# Designing a minibinder for an acidic face of chorismate mutase

One glutamate stood out on this chorismate mutase from Alphaproteobacteria. It sat on a helix crowded with acidic residues, and the starting design, a helical minibinder of 93 residues, surrounded it with both charged and greasy side chains.

Target sequence: MSSHKIFTEKRKAIEYPARKCTTMAELRDEIDQLDRVIVELLSVRQGCMEQAAEIKQDRNLVRDEERVEDVVAKVLAHADKVGAHPELVEMLYRDMIEWCINYEMTVFDSARDGD

Starting binder: SNLRARLRRANPDEVFRILIQIIRAGSKRYMREFRRSKRGARRALRDLRRAFAEGARLAREIHAGDPEAQRKVRVAEEIFAVRDSVHASQLRR

Backbone model:
């Protein structure tokens, strides 16, 4: 409960569009803060893979090509809405999804250590 | 190479993969052209729309008796519609 609520509150603190900066030192500090929040969100998303591994009844369900394409399409539509470049978002998301599928498989296998 | 022959040999999952490959290859060309000129990007998008429509049409014809293949085509069409709208939106800006 509290950890998810904390991340939600941190997300709300980030305004769109990004704050205007007048010096490179100021801008680098802004970017460093954004990068920390990005990594925190990646950690939360990673936890969802752990939950998915617990919910799924069959190892074959972990790799779902239709779901991968659906996720990519959705994040590209959102990227367009918020002014993020679709090429960047697709590249990052496809690499992340592939890593996450493999991670989810390892969590699935570990949770079912009895043969 | 021969799209029809590939689709005739394809199971439903392979049908989906073939159609997604058309989308990804066309989108990649579109984005490359978009960095250069809107005219080139429009041509690339037109070519993508044509290629996908042909692939989807052939897949529906070849697999007319296979409900799962028909479902895979519909899912690919939904994915294409979203991705096409993103490209169209970029061109309007």
């Amino acid at each position: 409960m509290s950890s998810h609520k904390i991340f939600t509150e941190k997300r709300k603190a980030i305004e769109y569009p990004a704050r205007k900066c007048t010096t490179m030192a100021e801008l680098r500090d802004e970017i460093d803060q954004l990068d920390r929040v990005i990594v925190e969100l990646l950690s939360v998303r990673q936890g969802c893979m752990e939950q998915a591994a617990e919910i799924k009844q069959d190892r074959n369900l972990v790799r779902d090509e239709e779901r991968v394409e659906d996720v990519v399409a959705k994040v590209l539509a959102h990227a367009d809405k918020v002014g993020a470049h679709p090429e960047l978002v697709e590249m990052l998301y496809r690499d992340m999804i592939e890593w996450c599928i493999n991670y989810e498989m390892t969590v699935f296998d570990s949770a079912r250590d009895g043969d | 190479s021969n799209l029809r022959a590939r689709l005739r040999r394809a199971n439903p999952d392979e049908v989906f993969r073939i159609l997604i490959q058309i989308i990804r290859a066309g989108s990649k060309r579109y984005m490359r052209e978009f960095r250069r000129s809107k005219r080139g990007a429009r041509r690339a998008l037109r070519d993508l729309r044509r290629a996908f429509a042909e692939g989807a049409r052939l897949a529906r014809e070849i697999h007319a008796g296979d409900p799962e293949a028909q479902r895979k085509v519909r899912v690919a069409e939904e994915i294409f519609a979203v991705r096409d709208s993103v490209h169209a939106s970029q061109l309007r800006r």

That glutamate was the target's E66. The binder's second and fourth helices met it and continued across a nonpolar patch, the target's A73, L76 and P86, bordered by more acids.

Every structure and outcome here was computed, so each verdict reflects a prediction and not an assay. A script chose the substitutions, and each mutant was compared with the incumbent, the best design so far. Substitutions always refer to the binder.

## V82->Y

V82, on the binder's fourth helix, rested against the target's A73. Adding V82->Y was predicted to weaken binding. The mutant had no reliable bound arrangement, perhaps because tyrosine needed more room than this spot offered.

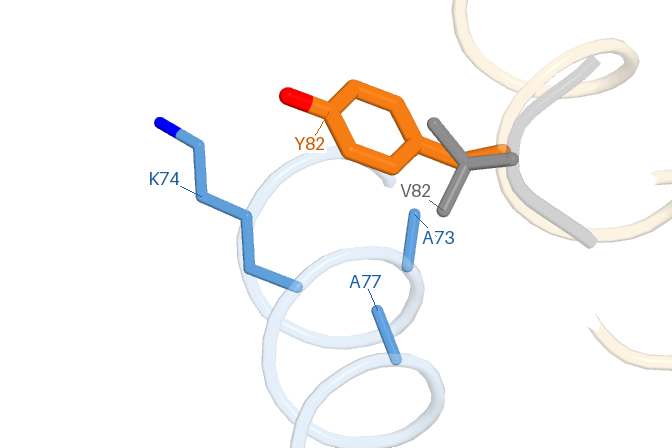
V82->Y near the target's A73, K74 and A77, with the old side chain gray, the new one orange and target residues blue. In every panel, a dashed line is a polar contact in that particular model; the text follows the consensus of the predictions, so the two can differ.

## R83->Y

Next door, R83 touched the target's L76 and formed a salt bridge with E90, while lying near the positive R94. Think of R83->Y as a predicted upgrade to binding; it became the incumbent.

The tyrosine lay against the target's L76 and E90 and hydrogen bonded to E90 and R94. A neutral hydroxyl can both donate and accept hydrogen bonds, which probably suited these oppositely charged neighbors better than an arginine that attracted one and repelled the other.

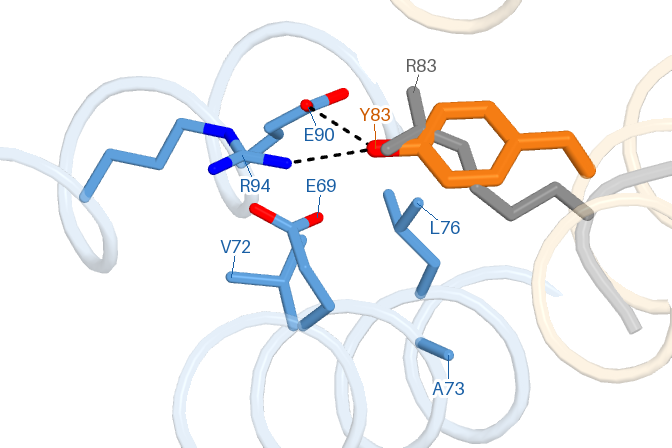
R83->Y among the target's L76, E90 and R94.

## Y83->F and V86->N

This mutant removed that hydroxyl and put a polar amide in place of V86, which touched the target's D80 and P86. Of the two designs, the better predicted binder was the incumbent, by far. No dependable complex emerged. Lost hydrogen bonds, lost nonpolar packing or both could have been responsible.

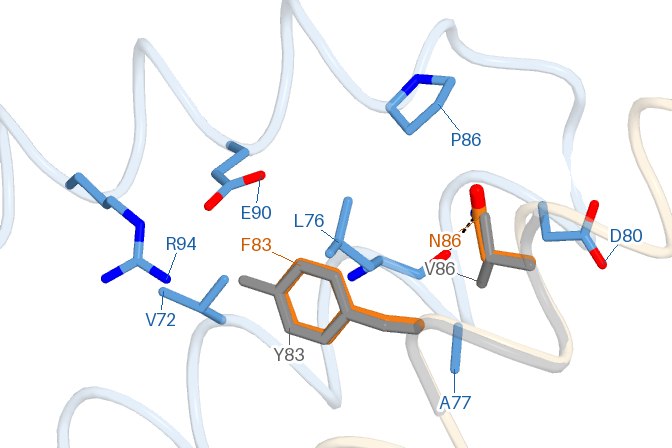
Y83->F and V86->N with the target's L76, D80, P86, E90 and R94.

## M31->W

M31, on the second helix, leaned on the target's P86 and E87. Adding M31->W was expected to make binding much weaker. The binder's placement became uncertain, leaving no contacts to explain the drop.

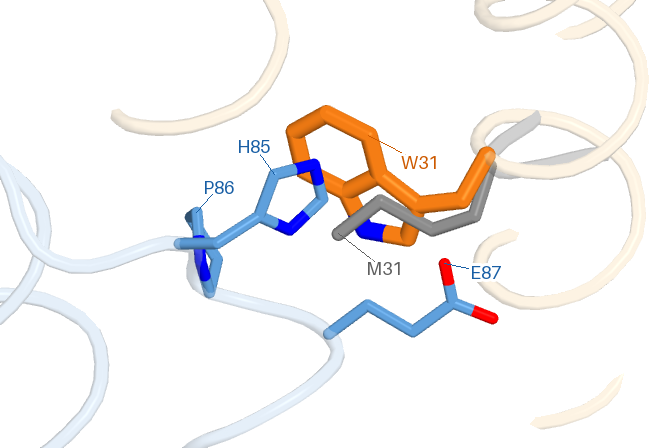
M31->W overlaid on the earlier pose, beside the target's H85, P86 and E87.

## R17->N and S89->D

R17 formed a salt bridge with the target's E65, and S89 hydrogen bonded to the target's D80. Together, R17->N and S89->D amounted to a large predicted downgrade, with no trustworthy pose. Both made the binder more negative against an acidic surface, a plausible cause, though neither was tested alone.

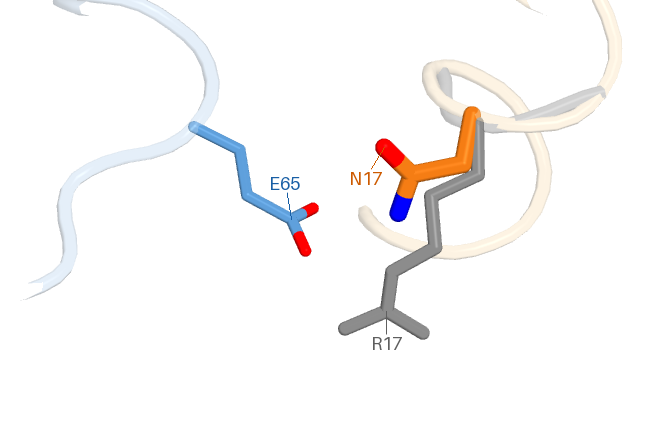
R17->N overlaid on the earlier pose, beside the target's E65.

## R35->F

R35, on the second helix, paired with the target's E87. Between the incumbent and the R35->F mutant, the better modelled binder was the incumbent. The ring reached the target's H85, but the salt bridge vanished, as did the contact between the binder's V75 and the target's E66. The new packing apparently did not cover those losses.

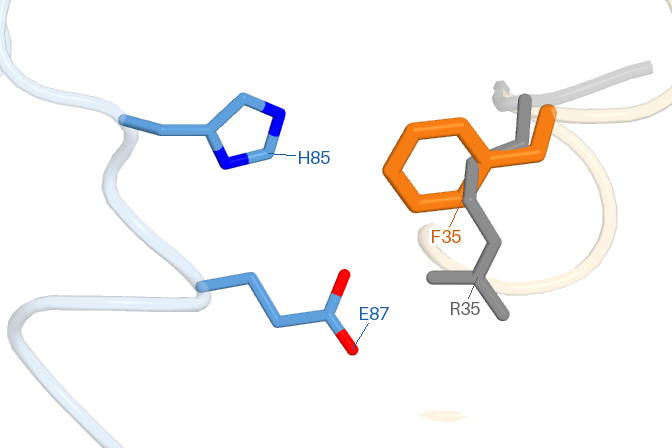
R35->F with the target's H85 and E87.

## K72->A and V82->L

On the fourth helix, K72 lay along the target's E66 in a salt bridge, while V82 touched the target's A73. Adding K72->A and V82->L was predicted to weaken binding sharply. The mutant could not be placed reliably, and either the missing charge or the extra bulk may have been to blame.

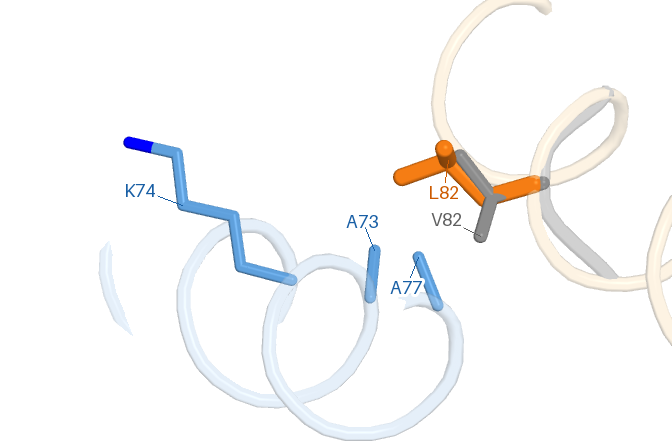
V82->L overlaid on the earlier pose, near the target's A73, K74 and A77.

## Y83->F and R93->V

Y83 linked the target's E90 and R94, while the binder's terminal R93 held the target's D80 by a salt bridge and a hydrogen bond to its backbone. Think of Y83->F with R93->V as a steep downgrade in computed binding. No clear pose remained. Both substitutions removed polar groups that had engaged the target, so the cost could not be assigned to one.

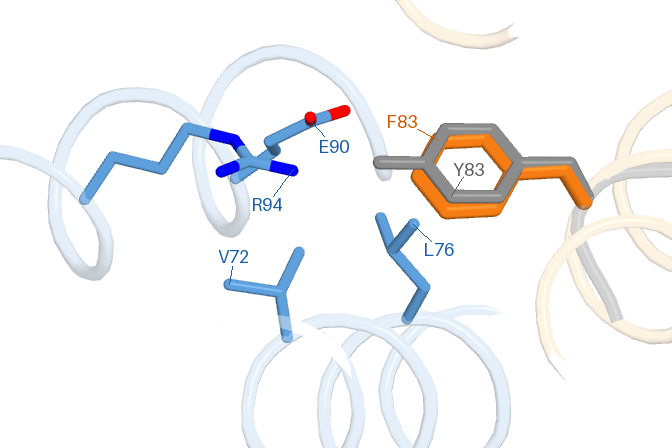
Y83->F overlaid on the earlier pose, among the target's L76, E90 and R94.

## V82->F

V82->F put a plain aromatic ring where valine met the target's A73. Of the two, the incumbent was expected to bind better. Phenylalanine touched the target's A77 as well as A73, so contacts alone did not explain the loss. Together with the tyrosine and leucine mutants, it suggested that a compact side chain let the helices sit together more comfortably.

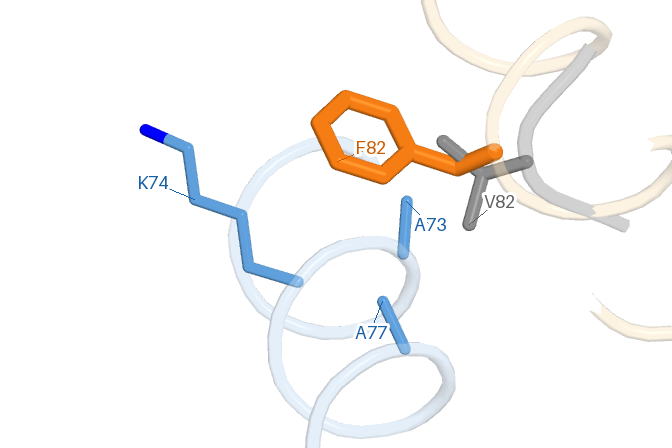
V82->F facing the target's A73, K74 and A77.

## F16->W and R93->P

F16, on the second helix, lay across the target's E65, E66 and E69, and R93 held the target's D80. Adding F16->W and R93->P made predicted binding far weaker, without a settled pose. The larger ring may have crowded the glutamates, and proline could not form a salt bridge, but the two effects were not separated.

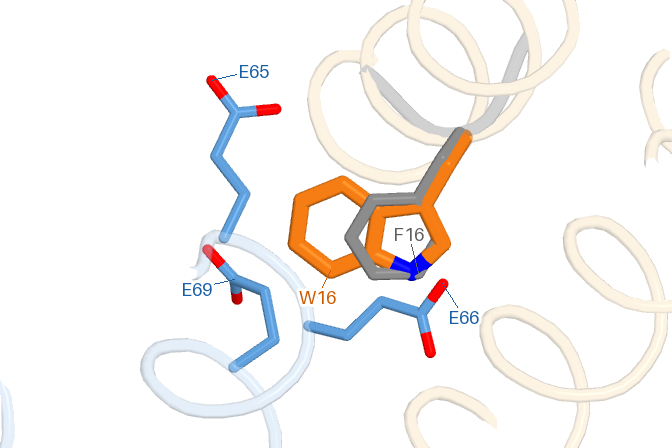
F16->W overlaid on the earlier pose, against the target's E65, E66 and E69.

## I79->V

I79, midway along the fourth helix, pressed against the target's E69. Trimming one carbon with I79->V proved a major downgrade in the predictions. The bound geometry became uncertain. Possibly isoleucine's extra reach was needed to meet the nonpolar stem of that glutamate.

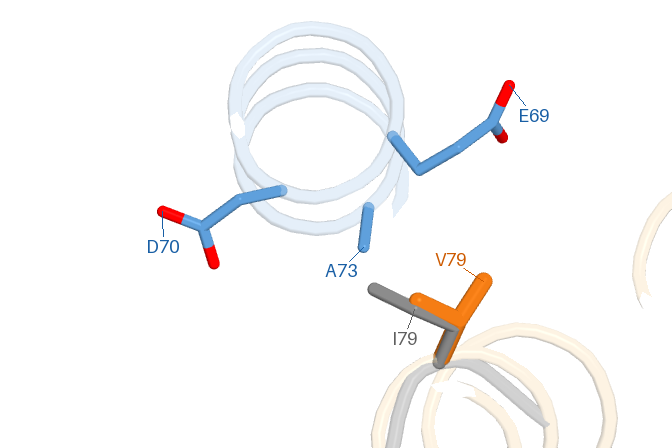
I79->V overlaid on the earlier pose, near the target's E69, D70 and A73.

## K72->H

K72->H changed only the lysine paired with the target's E66. The better predicted binder was the incumbent, by a wide margin, and the mutant lacked a credible pose. Histidine is shorter and mostly uncharged, so this result, like the earlier alanine double mutant, fit a need for a long, positive side chain.

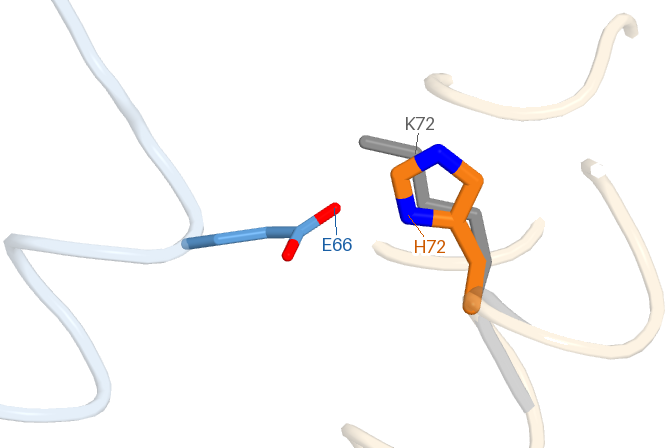
K72->H overlaid on the earlier pose, beside the target's E66.

## V75->H

One helical turn along, V75 made a simple packing contact with the target's E66. Adding V75->H was predicted to make binding much tighter, and this mutant became the incumbent.

Histidine kept the packing and added hydrogen bonds to the target's E66 and D70. Giving those carboxylates a polar partner probably outweighed the packing that the binder's F16 and R17 lost against the target's E65.

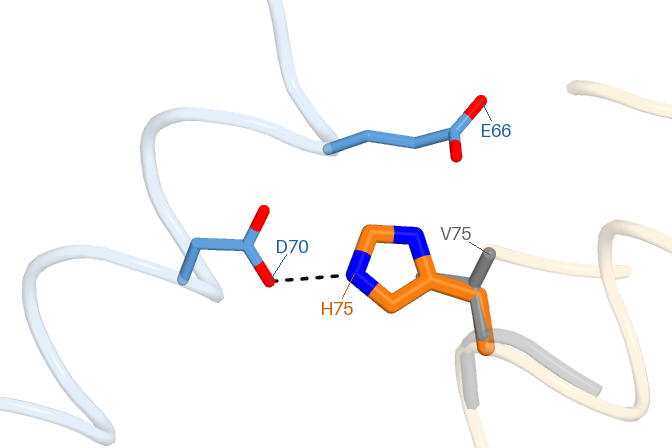
V75->H with the target's E66 and D70.

## M31->W and R46->D

M31 still touched the target's P86 and E87, while R46, on the third helix, had no lasting contact with the target. Think of M31->W with R46->D as a predicted upgrade; both were carried forward.

Tryptophan spread across the target's H85, P86 and E87, and the binder's Q90 gained a hydrogen bond to the target's D80. The new aspartate found no steady partner. The broad ring plausibly helped, yet M31->W alone had fared badly. The binder's H75, its D46 or both may have changed how the ring was accommodated.

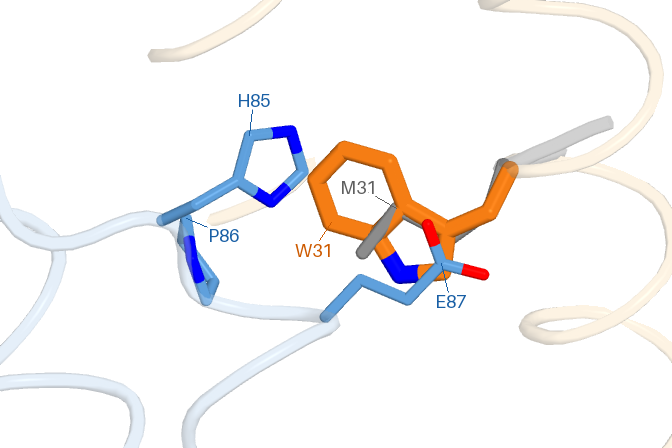
M31->W against the target's H85, P86 and E87.

## I79->E

I79->E placed an acid where isoleucine met the target's E69. Of the two designs, the incumbent was the better computed binder. Glutamate kept that contact and hydrogen bonded to the backbone of the target's D70, but also approached that residue's negative charge. Repulsion likely outweighed the new bond.

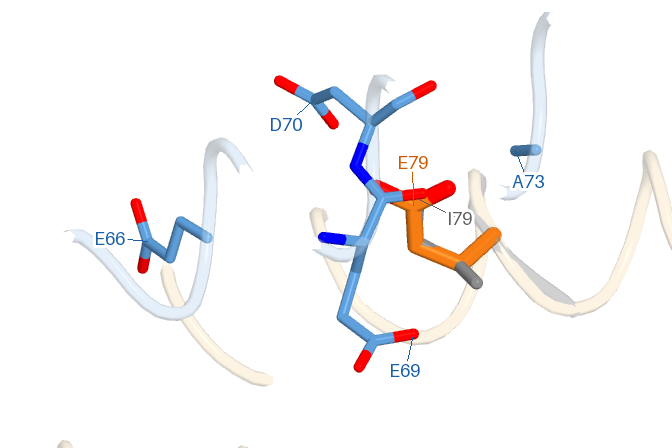
I79->E among the target's E66, E69, D70 and A73.

## D13->R

D13, on the second helix, sat near the like charge of the target's E66. Adding D13->R left predicted binding about the same, and the incumbent stayed. Arginine only grazed the target's E65, and the binder's E68 no longer lay close to the target's E66. Those repulsions had apparently cost little.

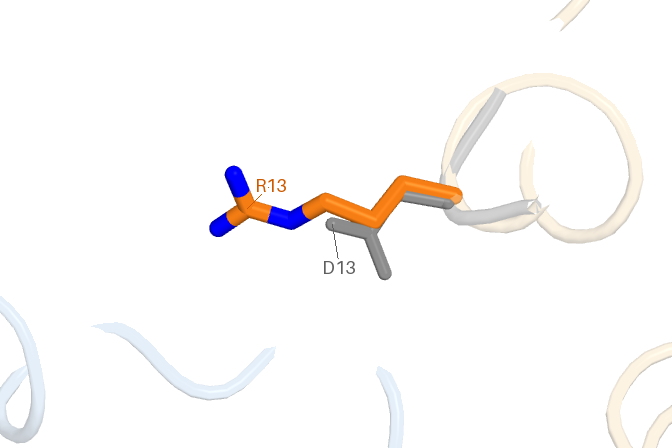
D13->R, with no target residue near enough to draw.

## H75->T

H75 hydrogen bonded to the target's E66 and D70. H75->T came out as a downgrade to modelled binding. Threonine still touched the target's E66, and the binder's R17 regained its packing against the target's E65, but both hydrogen bonds disappeared. Though polar, threonine was probably too short to make them.

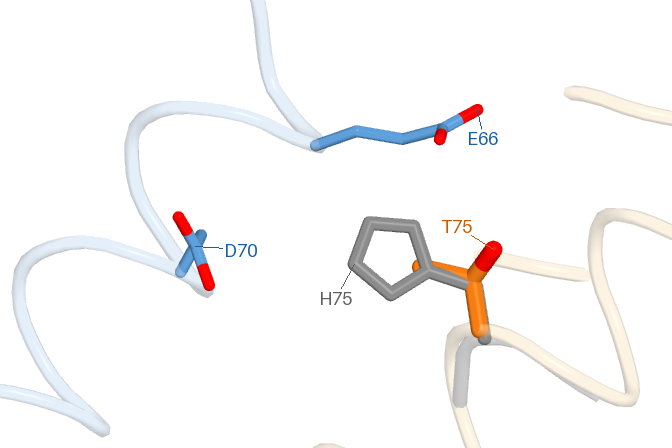
H75->T with the target's E66 and D70.

## W31->Q

W31 covered the target's H85, P86 and E87. Between the incumbent and the W31->Q mutant, the predictions favored the incumbent. Glutamine touched only the target's E87, and the binder's Q90 lost its hydrogen bond to the target's D80. This suggested that the broad ring was useful in this background, without settling what the binder's D46 contributed.

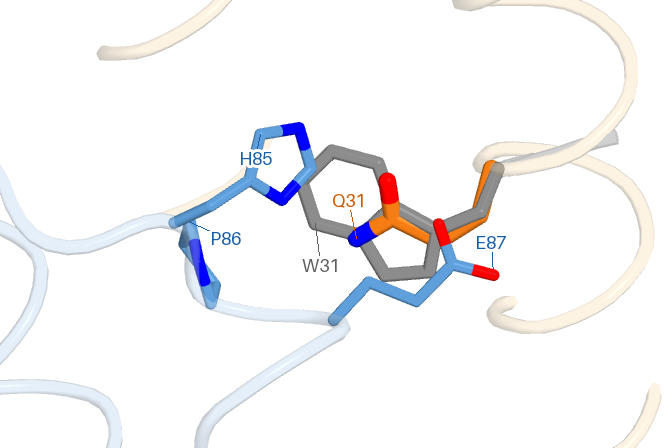
W31->Q beside the target's H85, P86 and E87.

## R93->Q

R93 engaged both the side chain and backbone of the target's D80. Adding R93->Q was expected to make little difference to binding, and it was not kept. Glutamine scarcely reached that aspartate, so the terminal contacts seemed dispensable here. That hinted, across different backgrounds, that the accompanying substitutions mattered in the earlier R93 double mutants.

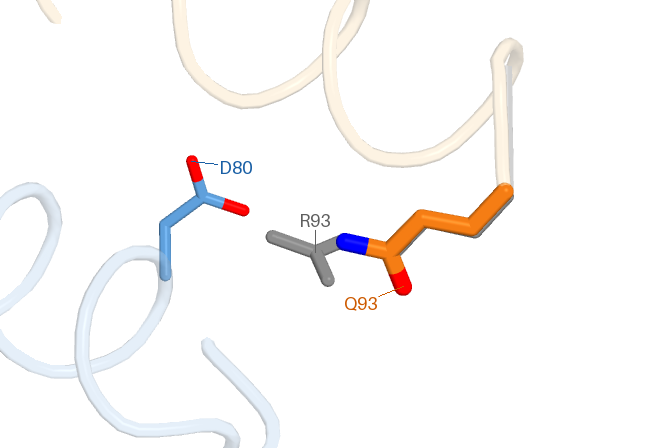
R93->Q near the target's D80.

## The design with M31->W, R46->D, V75->H and R83->Y

The best design carried these four substitutions. It was predicted to bind far better than the start, with a confidently modelled interface.

Final binder: SNLRARLRRANPDEVFRILIQIIRAGSKRYWREFRRSKRGARRALDDLRRAFAEGARLAREIHAGDPEAQRKVRHAEEIFAVYDSVHASQLRR

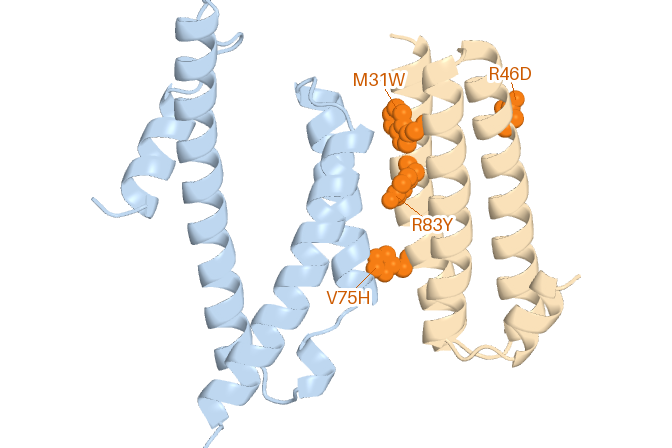
The final complex, with the target pale blue, the binder pale orange and side chains that differ from the start as orange spheres.

## What this target wants

Around the target's E66 and D70, the predictions favored a long, positive side chain at binder position 72 and a hydrogen bonding partner with histidine's reach at 75. Between the target's E90 and R94, they favored a neutral tyrosine at binder position 83, able to bond with both while resting on the target's L76.

In the middle of the binder's fourth helix, fit appeared to matter most: isoleucine at 79 against the target's E69, and compact valine at 82 against its A73. Tryptophan at binder position 31 suited the target's H85, P86 and E87, but only in the background containing H75 and D46. The binder's R35 was worth keeping opposite the target's E87. Its F16, R17, V86 and S89 also stayed at the interface, though they were changed only in double mutants. Binder positions 13 and 93 each tolerated a change.

The predictions argued against enlarging the binder's V82, shortening its I79, placing acids beside the target's carboxylates, or giving up the salt bridges made by the binder's R35 and K72.